# Mutating a minibinder against a VCBS repeat-containing protein

The target is a VCBS repeat-containing protein from Chitinophagaceae, or possibly one domain of it.

Target sequence: MPVIKYTRLFAALLVLFTALACNAGPGHSVNDSTARAKPTDSADHTNVKPAALPAAADTTNAVVALVKQALTTKLLTNDLKSLNSDDRQFTYSTADINGDGRPEIFAGMKGRYFCGSGGCTVYLLNNKGEKITAFTIVSGPIIISNHTTKGWHDLIVPSSGTPYLVQFNGKAYPSNPSVQPKYTGTTGDTVTTVLPDNAAVLRF

Starting binder sequence: QQQQEEAEEEYRFLLRQLHHLRLTLADLEDQASSSDVSSKERKYLQAQIQIVQQLIFEVEMEIKRMEEEAAAQ

Modelled complex:
């Protein structure tokens, strides 16, 4: 009975799914953007440095705080009212996937709001907590390949148990892994895995 | 008992669909705001945005109806 009420919704979701894949498909080689990082030596710094700081342990806490802030103030502003307690959960990993020395952040969502039978939402954020990509359905750990596309590592993203090759398009990774080429390669070289199944679950 | 379980599954299903629609809308809006899209592509994206917005409204209305029914119990 409820399924019949939602026939228009199901049909529209199928059409939108196909159209999004088509729109995201053709990678234009953007013109050679000379992204010139002209490092300004003059970051505003006060010449006062407190005595030795215990900095090392605080880096992890800062990333967690950044993810919580990104989720509650940017990514999920329209969703928060729809979340129950079990939906307020995430895991995370960091990895430098564009070679700029600043780790990107993978935030893996938990709970039935974010997870269906094929997987869960995963947000990819830059080091400032800004969204690069929201992967729609991820069913397990993501593998960071040694191959790069447009300066960013290729990702092997499982969706509904099938691994897909997801490549940076110049602005973001495509959001829907399941419409990307299936990954059929084997690499014997060392690869990095993020969002392992045993990652600690945090709340927000 | 079985009716309560079916209603809860329907409710959670609609919430999952709402989340996916919100992700789709955000992606379409990001694409439509890009300076690299042509005028024709932007019009196509705007039409898709309107469809997704209407679907979100319909799902939100059904979720609201189900919440009101549960509160009346």

Nothing here has been measured: every structure and every effect on binding is a prediction.

## The target's N-terminal helix and the loop beyond it

Problem: What does Leu14Ile+Val52Leu do to the starting binder?

Solution: Predicted affinity increases, and this mutant becomes the parent sequence. Binder Leu14 rests against target Tyr6, which Ile14 only grazes. On the binder's second helix, the longer Leu52 meets target Leu20 where valine met Leu16. The binder shifts, moving its Leu55 from target Leu9 and Ala12 to Leu13. A better hydrophobic fit is plausible, but this pair alone cannot show which mutation helps.

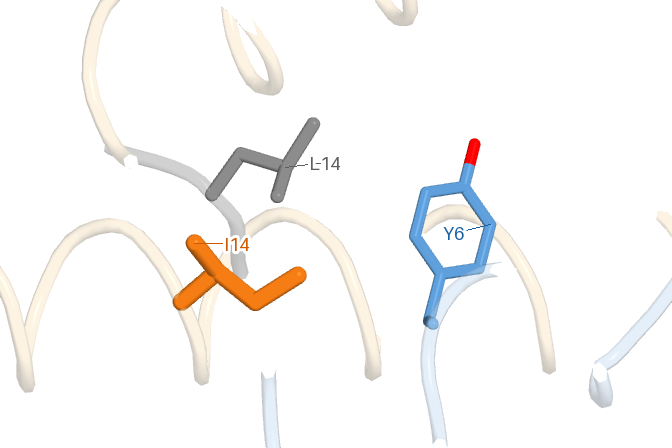
Leu14Ile beside target Tyr6, with the old side chain gray, the new one orange and target residues blue. The close-ups each come from a single predicted structure, whose polar contacts are dashed; the text follows the consensus of the predictions, so the two can differ.

Problem: How does Val37Tyr, in the binder's loop, affect binding?

Solution: It is predicted to be harmful, so the parent sequence stays. Valine has no lasting contact with the target, whereas tyrosine lies against target Pro26. Aromatic rings often pair well with proline, and the contacts do not explain the decline.

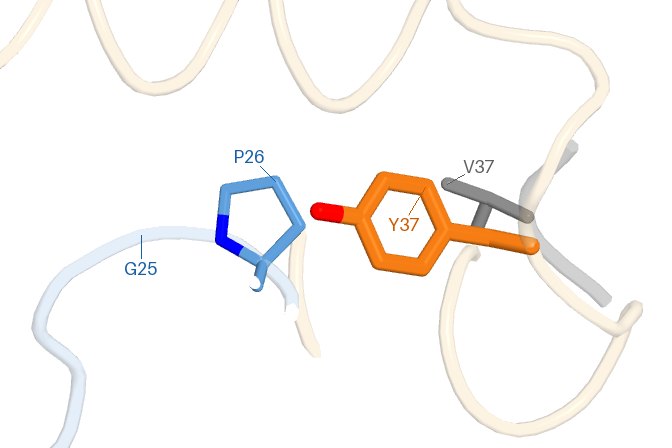
Val37Tyr near target Gly25 and Pro26, with the old binder laid onto the new pose.

## Around target Tyr123 and Arg112

Problem: What follows from Leu23Lys+Glu60Phe in the binder?

Solution: Predicted affinity decreases sharply, and the mutant is dropped. In the parent sequence, binder Leu23 sits against target Tyr123, while binder Glu60 only brushes target Lys81. The mutant cannot be placed reliably on the target. A charge on a hydrophobic patch may be costly, though Phe60 could also contribute.

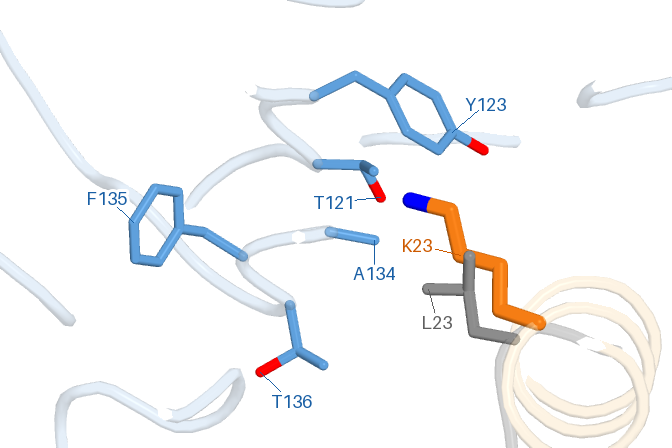
Leu23Lys laid onto the earlier pose, among target Thr121, Tyr123, Ala134, Phe135 and Thr136.

Problem: How does the binder fare with Glu9Met+Ile51Val?

Solution: The predicted effect is negative, and neither mutation is kept. Uncharged methionine cannot form binder Glu9's salt bridge to target Arg112, and the shorter Val51 gives up a faint contact with target Leu16. The binder shifts and gains contacts, including a hydrogen bond from its Asp27 to target Ser175, but its Arg22 loses a hydrogen bond to target Tyr113. The losses apparently outweigh the gains.

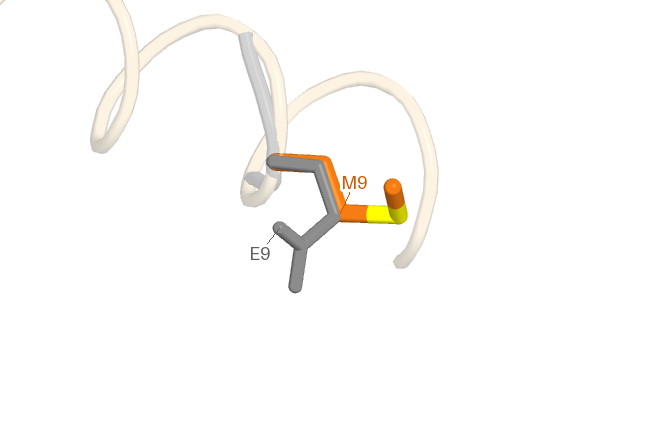
Glu9Met, with the old binder laid onto the new pose and no target residue close enough to draw.

Problem: What is the effect of Leu23Phe+Glu60Asp?

Solution: The pair is predicted to be very harmful and is discarded. No dependable binding arrangement emerges, so nothing can be said of the new contacts. Phenylalanine is hydrophobic like binder Leu23, but its ring may be too bulky beside target Tyr123. Shortening binder Glu60, which hardly reaches target Lys81, seems milder, yet is not tested separately.

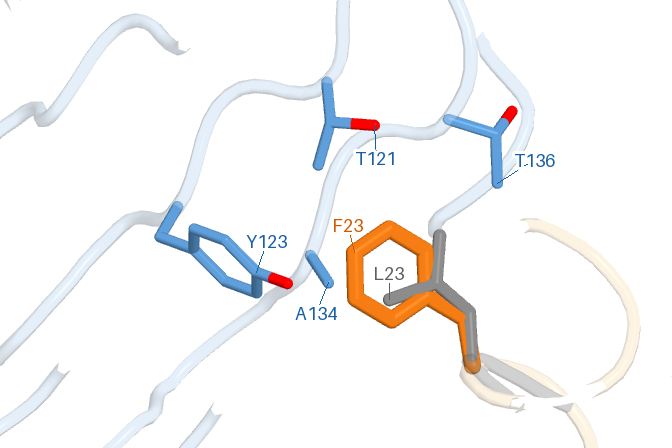
Leu23Phe laid onto the earlier pose, beside target Thr121, Tyr123, Ala134 and Thr136.

## Around target Tyr6, Phe10 and Tyr113

Problem: What happens with Glu10Leu+Glu62Gln in the binder?

Solution: A large decrease in predicted affinity leaves the parent sequence in place. Binder Glu10 lightly touches target Val3 and Tyr6, and binder Glu62 leans on Tyr6; neither replacement keeps a stable contact. As the binder shifts, its Glu9 parts from target Arg112 and its Phe13 from target Phe10. Removing negative charge near the target's basic N-terminus may disturb the alignment.

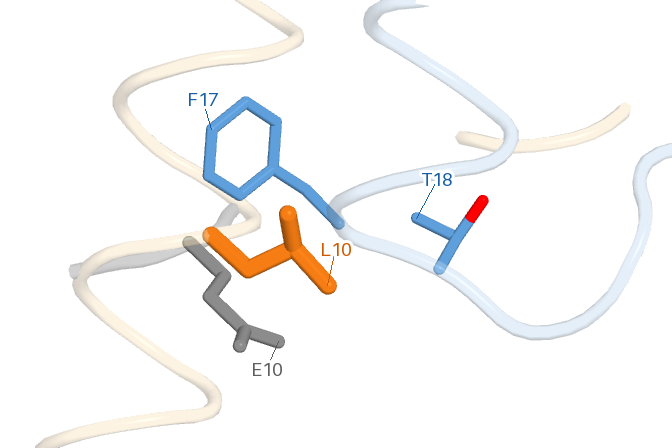
Glu10Leu near target Phe17 and Thr18, with the old binder laid onto the new pose.

Problem: How does Phe13Glu alone change the picture?

Solution: The predicted effect is strongly negative, and the mutant is set aside. Binder Phe13 lies against target Phe10, whereas with glutamate the binder's placement becomes uncertain. A carboxylate, which favors water, is probably a poor substitute for a ring on this hydrophobic surface.

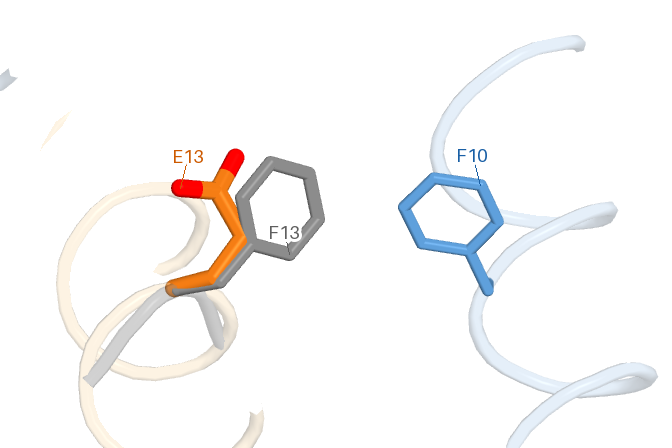
Phe13Glu laid onto the earlier pose, next to target Phe10.

Problem: What does the binder pair Glu9Gln+Arg22His do?

Solution: Predicted affinity decreases greatly, so both mutations are left behind. Binder Glu9 pairs with target Arg112. Binder Arg22, despite the like charge of nearby target Lys81, forms a salt bridge with target Asp79 and hydrogen bonds to Ser82, Tyr113 and the Asn78 backbone. The mutant has no trustworthy pose. Glutamine lacks the charge, and histidine is shorter and mostly neutral, so either could be responsible.

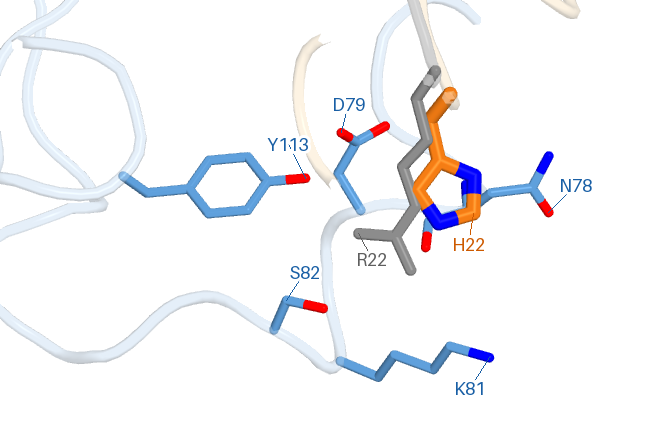
Arg22His laid onto the earlier pose, among target Asn78, Asp79, Lys81, Ser82 and Tyr113.

Problem: What does Ile14Leu, a return to the starting residue, do?

Solution: It is predicted to be helpful and enters the parent sequence. Leucine, which branches farther from the backbone, settles against target Tyr6 where isoleucine makes only glancing contact. The pose shifts, and binder Glu10 regains a hydrogen bond to Tyr6, although binder His20 leaves target Ile137. Only Val52Leu now separates the binder from the start, pointing to it as the source of the first mutant's gain.

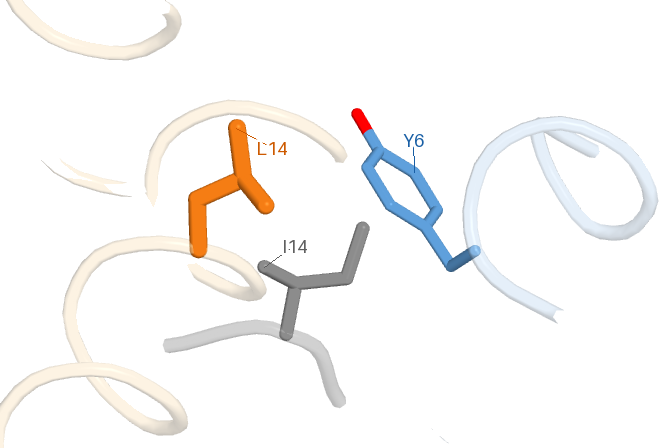
Ile14Leu beside target Tyr6.

Problem: How does Glu10Gln+Leu15Met compare with this parent sequence?

Solution: Its predicted effect is very negative, and it goes no further. Binder Glu10 now forms a salt bridge with target Lys5 as well as its bond to Tyr6, and binder Leu15 rests on target Ser82 and Tyr113. The mutant finds no reliable position. Glutamine removes a charge and methionine is more flexible than leucine, but their effects cannot be separated.

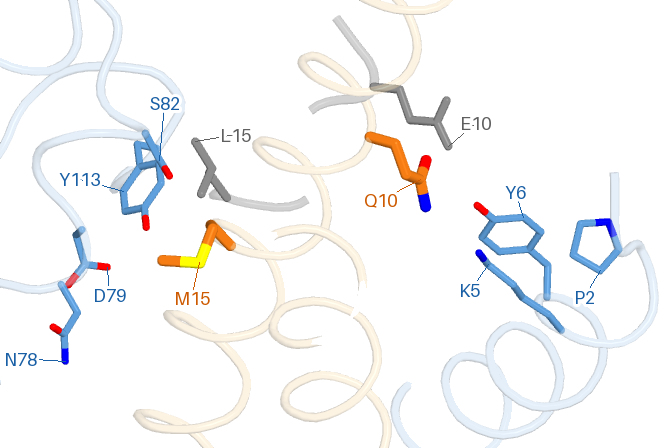
Leu15Met and Glu10Gln, with target Pro2, Lys5, Tyr6, Asp79, Ser82 and Tyr113 among the residues drawn.

## Around target Ala134, Thr136 and Ser175

Problem: What comes of His20Ile+Leu23Ile in the binder?

Solution: Predicted affinity increases, and both mutations join the parent sequence. Binder His20 hydrogen bonds to the backbone of target Thr136; isoleucine trades that bond for nonpolar contact with the same residue. Ile23 keeps leucine's contacts with target Ala134 and Thr136. Binder Arg16 also moves its hydrogen bond from the backbone of target Arg112 to that of Gly119. Compact hydrophobic side chains seem to suit this patch, though neither mutation can claim the gain alone.

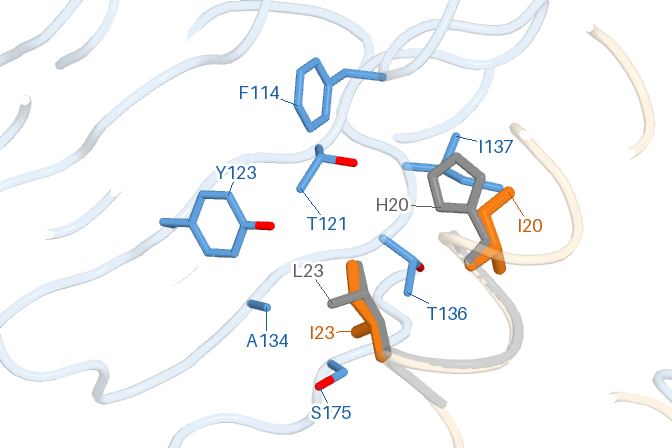
Leu23Ile and His20Ile, with target Phe114, Tyr123, Ala134, Thr136 and Ile137 among the residues drawn.

Problem: What is the result of Leu15Tyr+Asp27His?

Solution: These mutations are predicted to be highly harmful and are not retained. Binder Leu15 fits against target Ser82 and Tyr113, and binder Asp27 hydrogen bonds to both the backbone and side chain of target Ser175. The mutant's position is too uncertain to interpret. Tyrosine may fit poorly in leucine's place, or histidine may fail to reproduce the carboxylate's bonds.

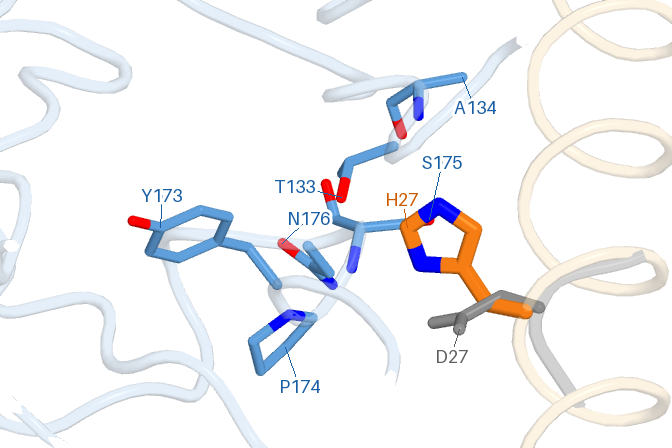
Asp27His laid onto the earlier pose, near target Ala134, Tyr173, Pro174, Ser175 and Asn176.

## Target Lys5, Arg8, Arg112 and their neighbors

Problem: How does the binder respond to Glu9His+Glu58Asp?

Solution: Predicted affinity decreases steeply, and the parent sequence stands. Binder His9 touches target Arg112 without glutamate's salt bridge. Binder Glu58 pairs with target Arg8, but in the mutant's different pose Asp58 merely skims target Leu16 and Leu20. These charge pairs may help hold the binder in register, with length mattering as well as charge.

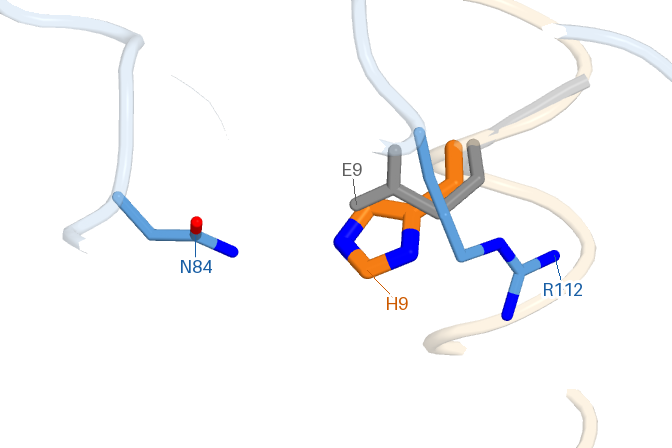
Glu9His near target Asn84 and Arg112, with the old binder laid onto the new pose.

Problem: What does Glu10Leu do on its own?

Solution: It is predicted to be harmless but no improvement, so it is not adopted. Binder Glu10's salt bridge to target Lys5 and hydrogen bond to Tyr6 give way to hydrophobic contact with Tyr6 and Phe10, apparently an even trade. This casts suspicion on Glu62Gln, or the combination, in the earlier Glu10Leu+Glu62Gln mutant, although the parent sequence has changed since.

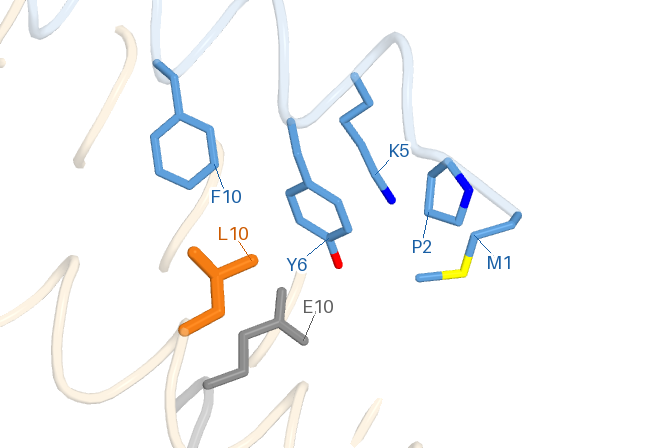
Glu10Leu among target Met1, Pro2, Lys5, Tyr6 and Phe10.

Problem: What about Leu55Thr+Glu62Ala on the binder's second helix?

Solution: The predicted effect is negative, and the pair is rejected. The smaller, polar Thr55 loses leucine's hold on target Leu9 and Ala12, and Ala62 cannot form a salt bridge with target Lys5. The pose shifts, also separating binder Glu58 from target Arg8. Either mutation could loosen this helix's grip.

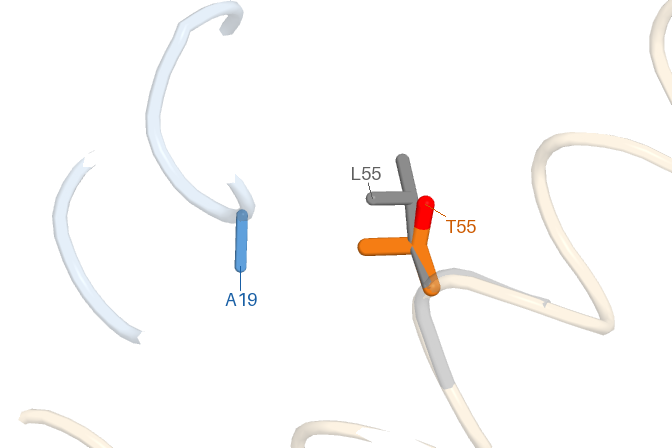
Leu55Thr near target Ala19, with the old binder laid onto the new pose.

Problem: How does Arg12Tyr+Phe13Glu affect the binder?

Solution: Predicted affinity decreases, so the parent sequence is unchanged. Binder Tyr12 keeps arginine's hydrogen bond to target Asn84, loses the one to the Ser82 backbone, and leans on target Arg112. Binder Glu13 abandons the ring contacts with target Tyr6 and Phe10, and the shifted binder loses Glu10's polar links. The earlier Phe13Glu mutant makes the missing ring the likelier cause.

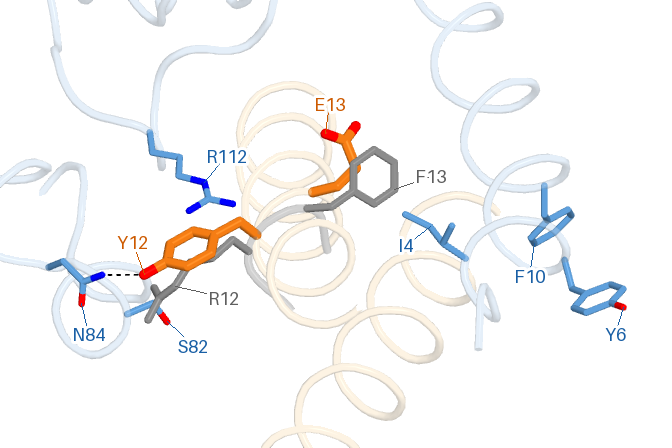
Arg12Tyr and Phe13Glu among target Ile4, Tyr6, Phe10, Ser82, Asn84 and Arg112.

Problem: What does Glu10Lys+Glu62Asp do?

Solution: Predicted affinity is essentially unchanged, and the parent sequence is kept. Binder Lys10 gives up glutamate's contacts with target Pro2, Lys5 and Tyr6. Binder Asp62, however, preserves the salt bridge to Lys5 and adds a hydrogen bond to Tyr6, which may compensate.

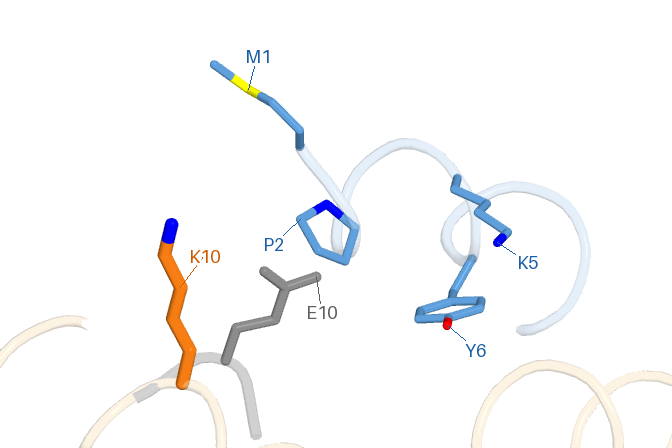
Glu10Lys near target Met1, Pro2, Lys5 and Tyr6.

## The whole interface

The best design carries His20Ile+Leu23Ile+Val52Leu. Its predicted affinity is far higher than that of the start, and its interface is modelled with confidence.

Final binder sequence: QQQQEEAEEEYRFLLRQLHILRITLADLEDQASSSDVSSKERKYLQAQIQILQQLIFEVEMEIKRMEEEAAAQ

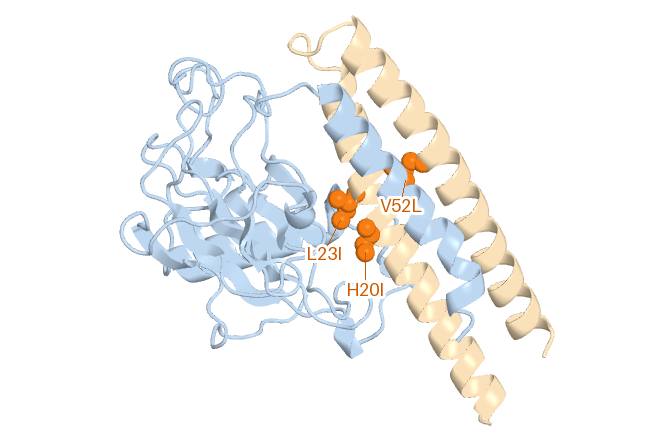
The final complex, with the target pale blue, the binder pale orange and side chains that differ from the start as orange spheres.

The predictions favor hydrophobic cover for the target's N-terminal helix. The clearest cases are binder Phe13 against target Tyr6 and Phe10, and binder Leu14, rather than isoleucine, against Tyr6. Binder Leu21 and Leu55 cover target Leu13, Leu9 and Ala12. Leucine is also favored at binder position 52, although it has no steady target contact in the final model.

Target Ala134 and Thr136 appear to suit aliphatic side chains, with isoleucine at binder positions 20 and 23. Nearby, binder Leu15 and His19 rest on target Tyr113, binder Arg16 hydrogen bonds to the backbone of target Phe114 and Gly119, and binder Asp27 bonds to target Ser175.

The predictions also favor acidic partners for the target's basic residues: binder Glu9 for Arg112, Glu58 for Arg8, and glutamate or aspartate at 62 for Lys5. This evidence comes from paired mutations, so individual contributions remain uncertain. Binder position 10 is more tolerant, accepting leucine, or lysine alongside Asp62.

They disfavor glutamate at binder position 13 and tyrosine at 37. Less certainly, they argue against lysine or phenylalanine at 23, replacing Leu15, and removing the negative charge at 9 or 62.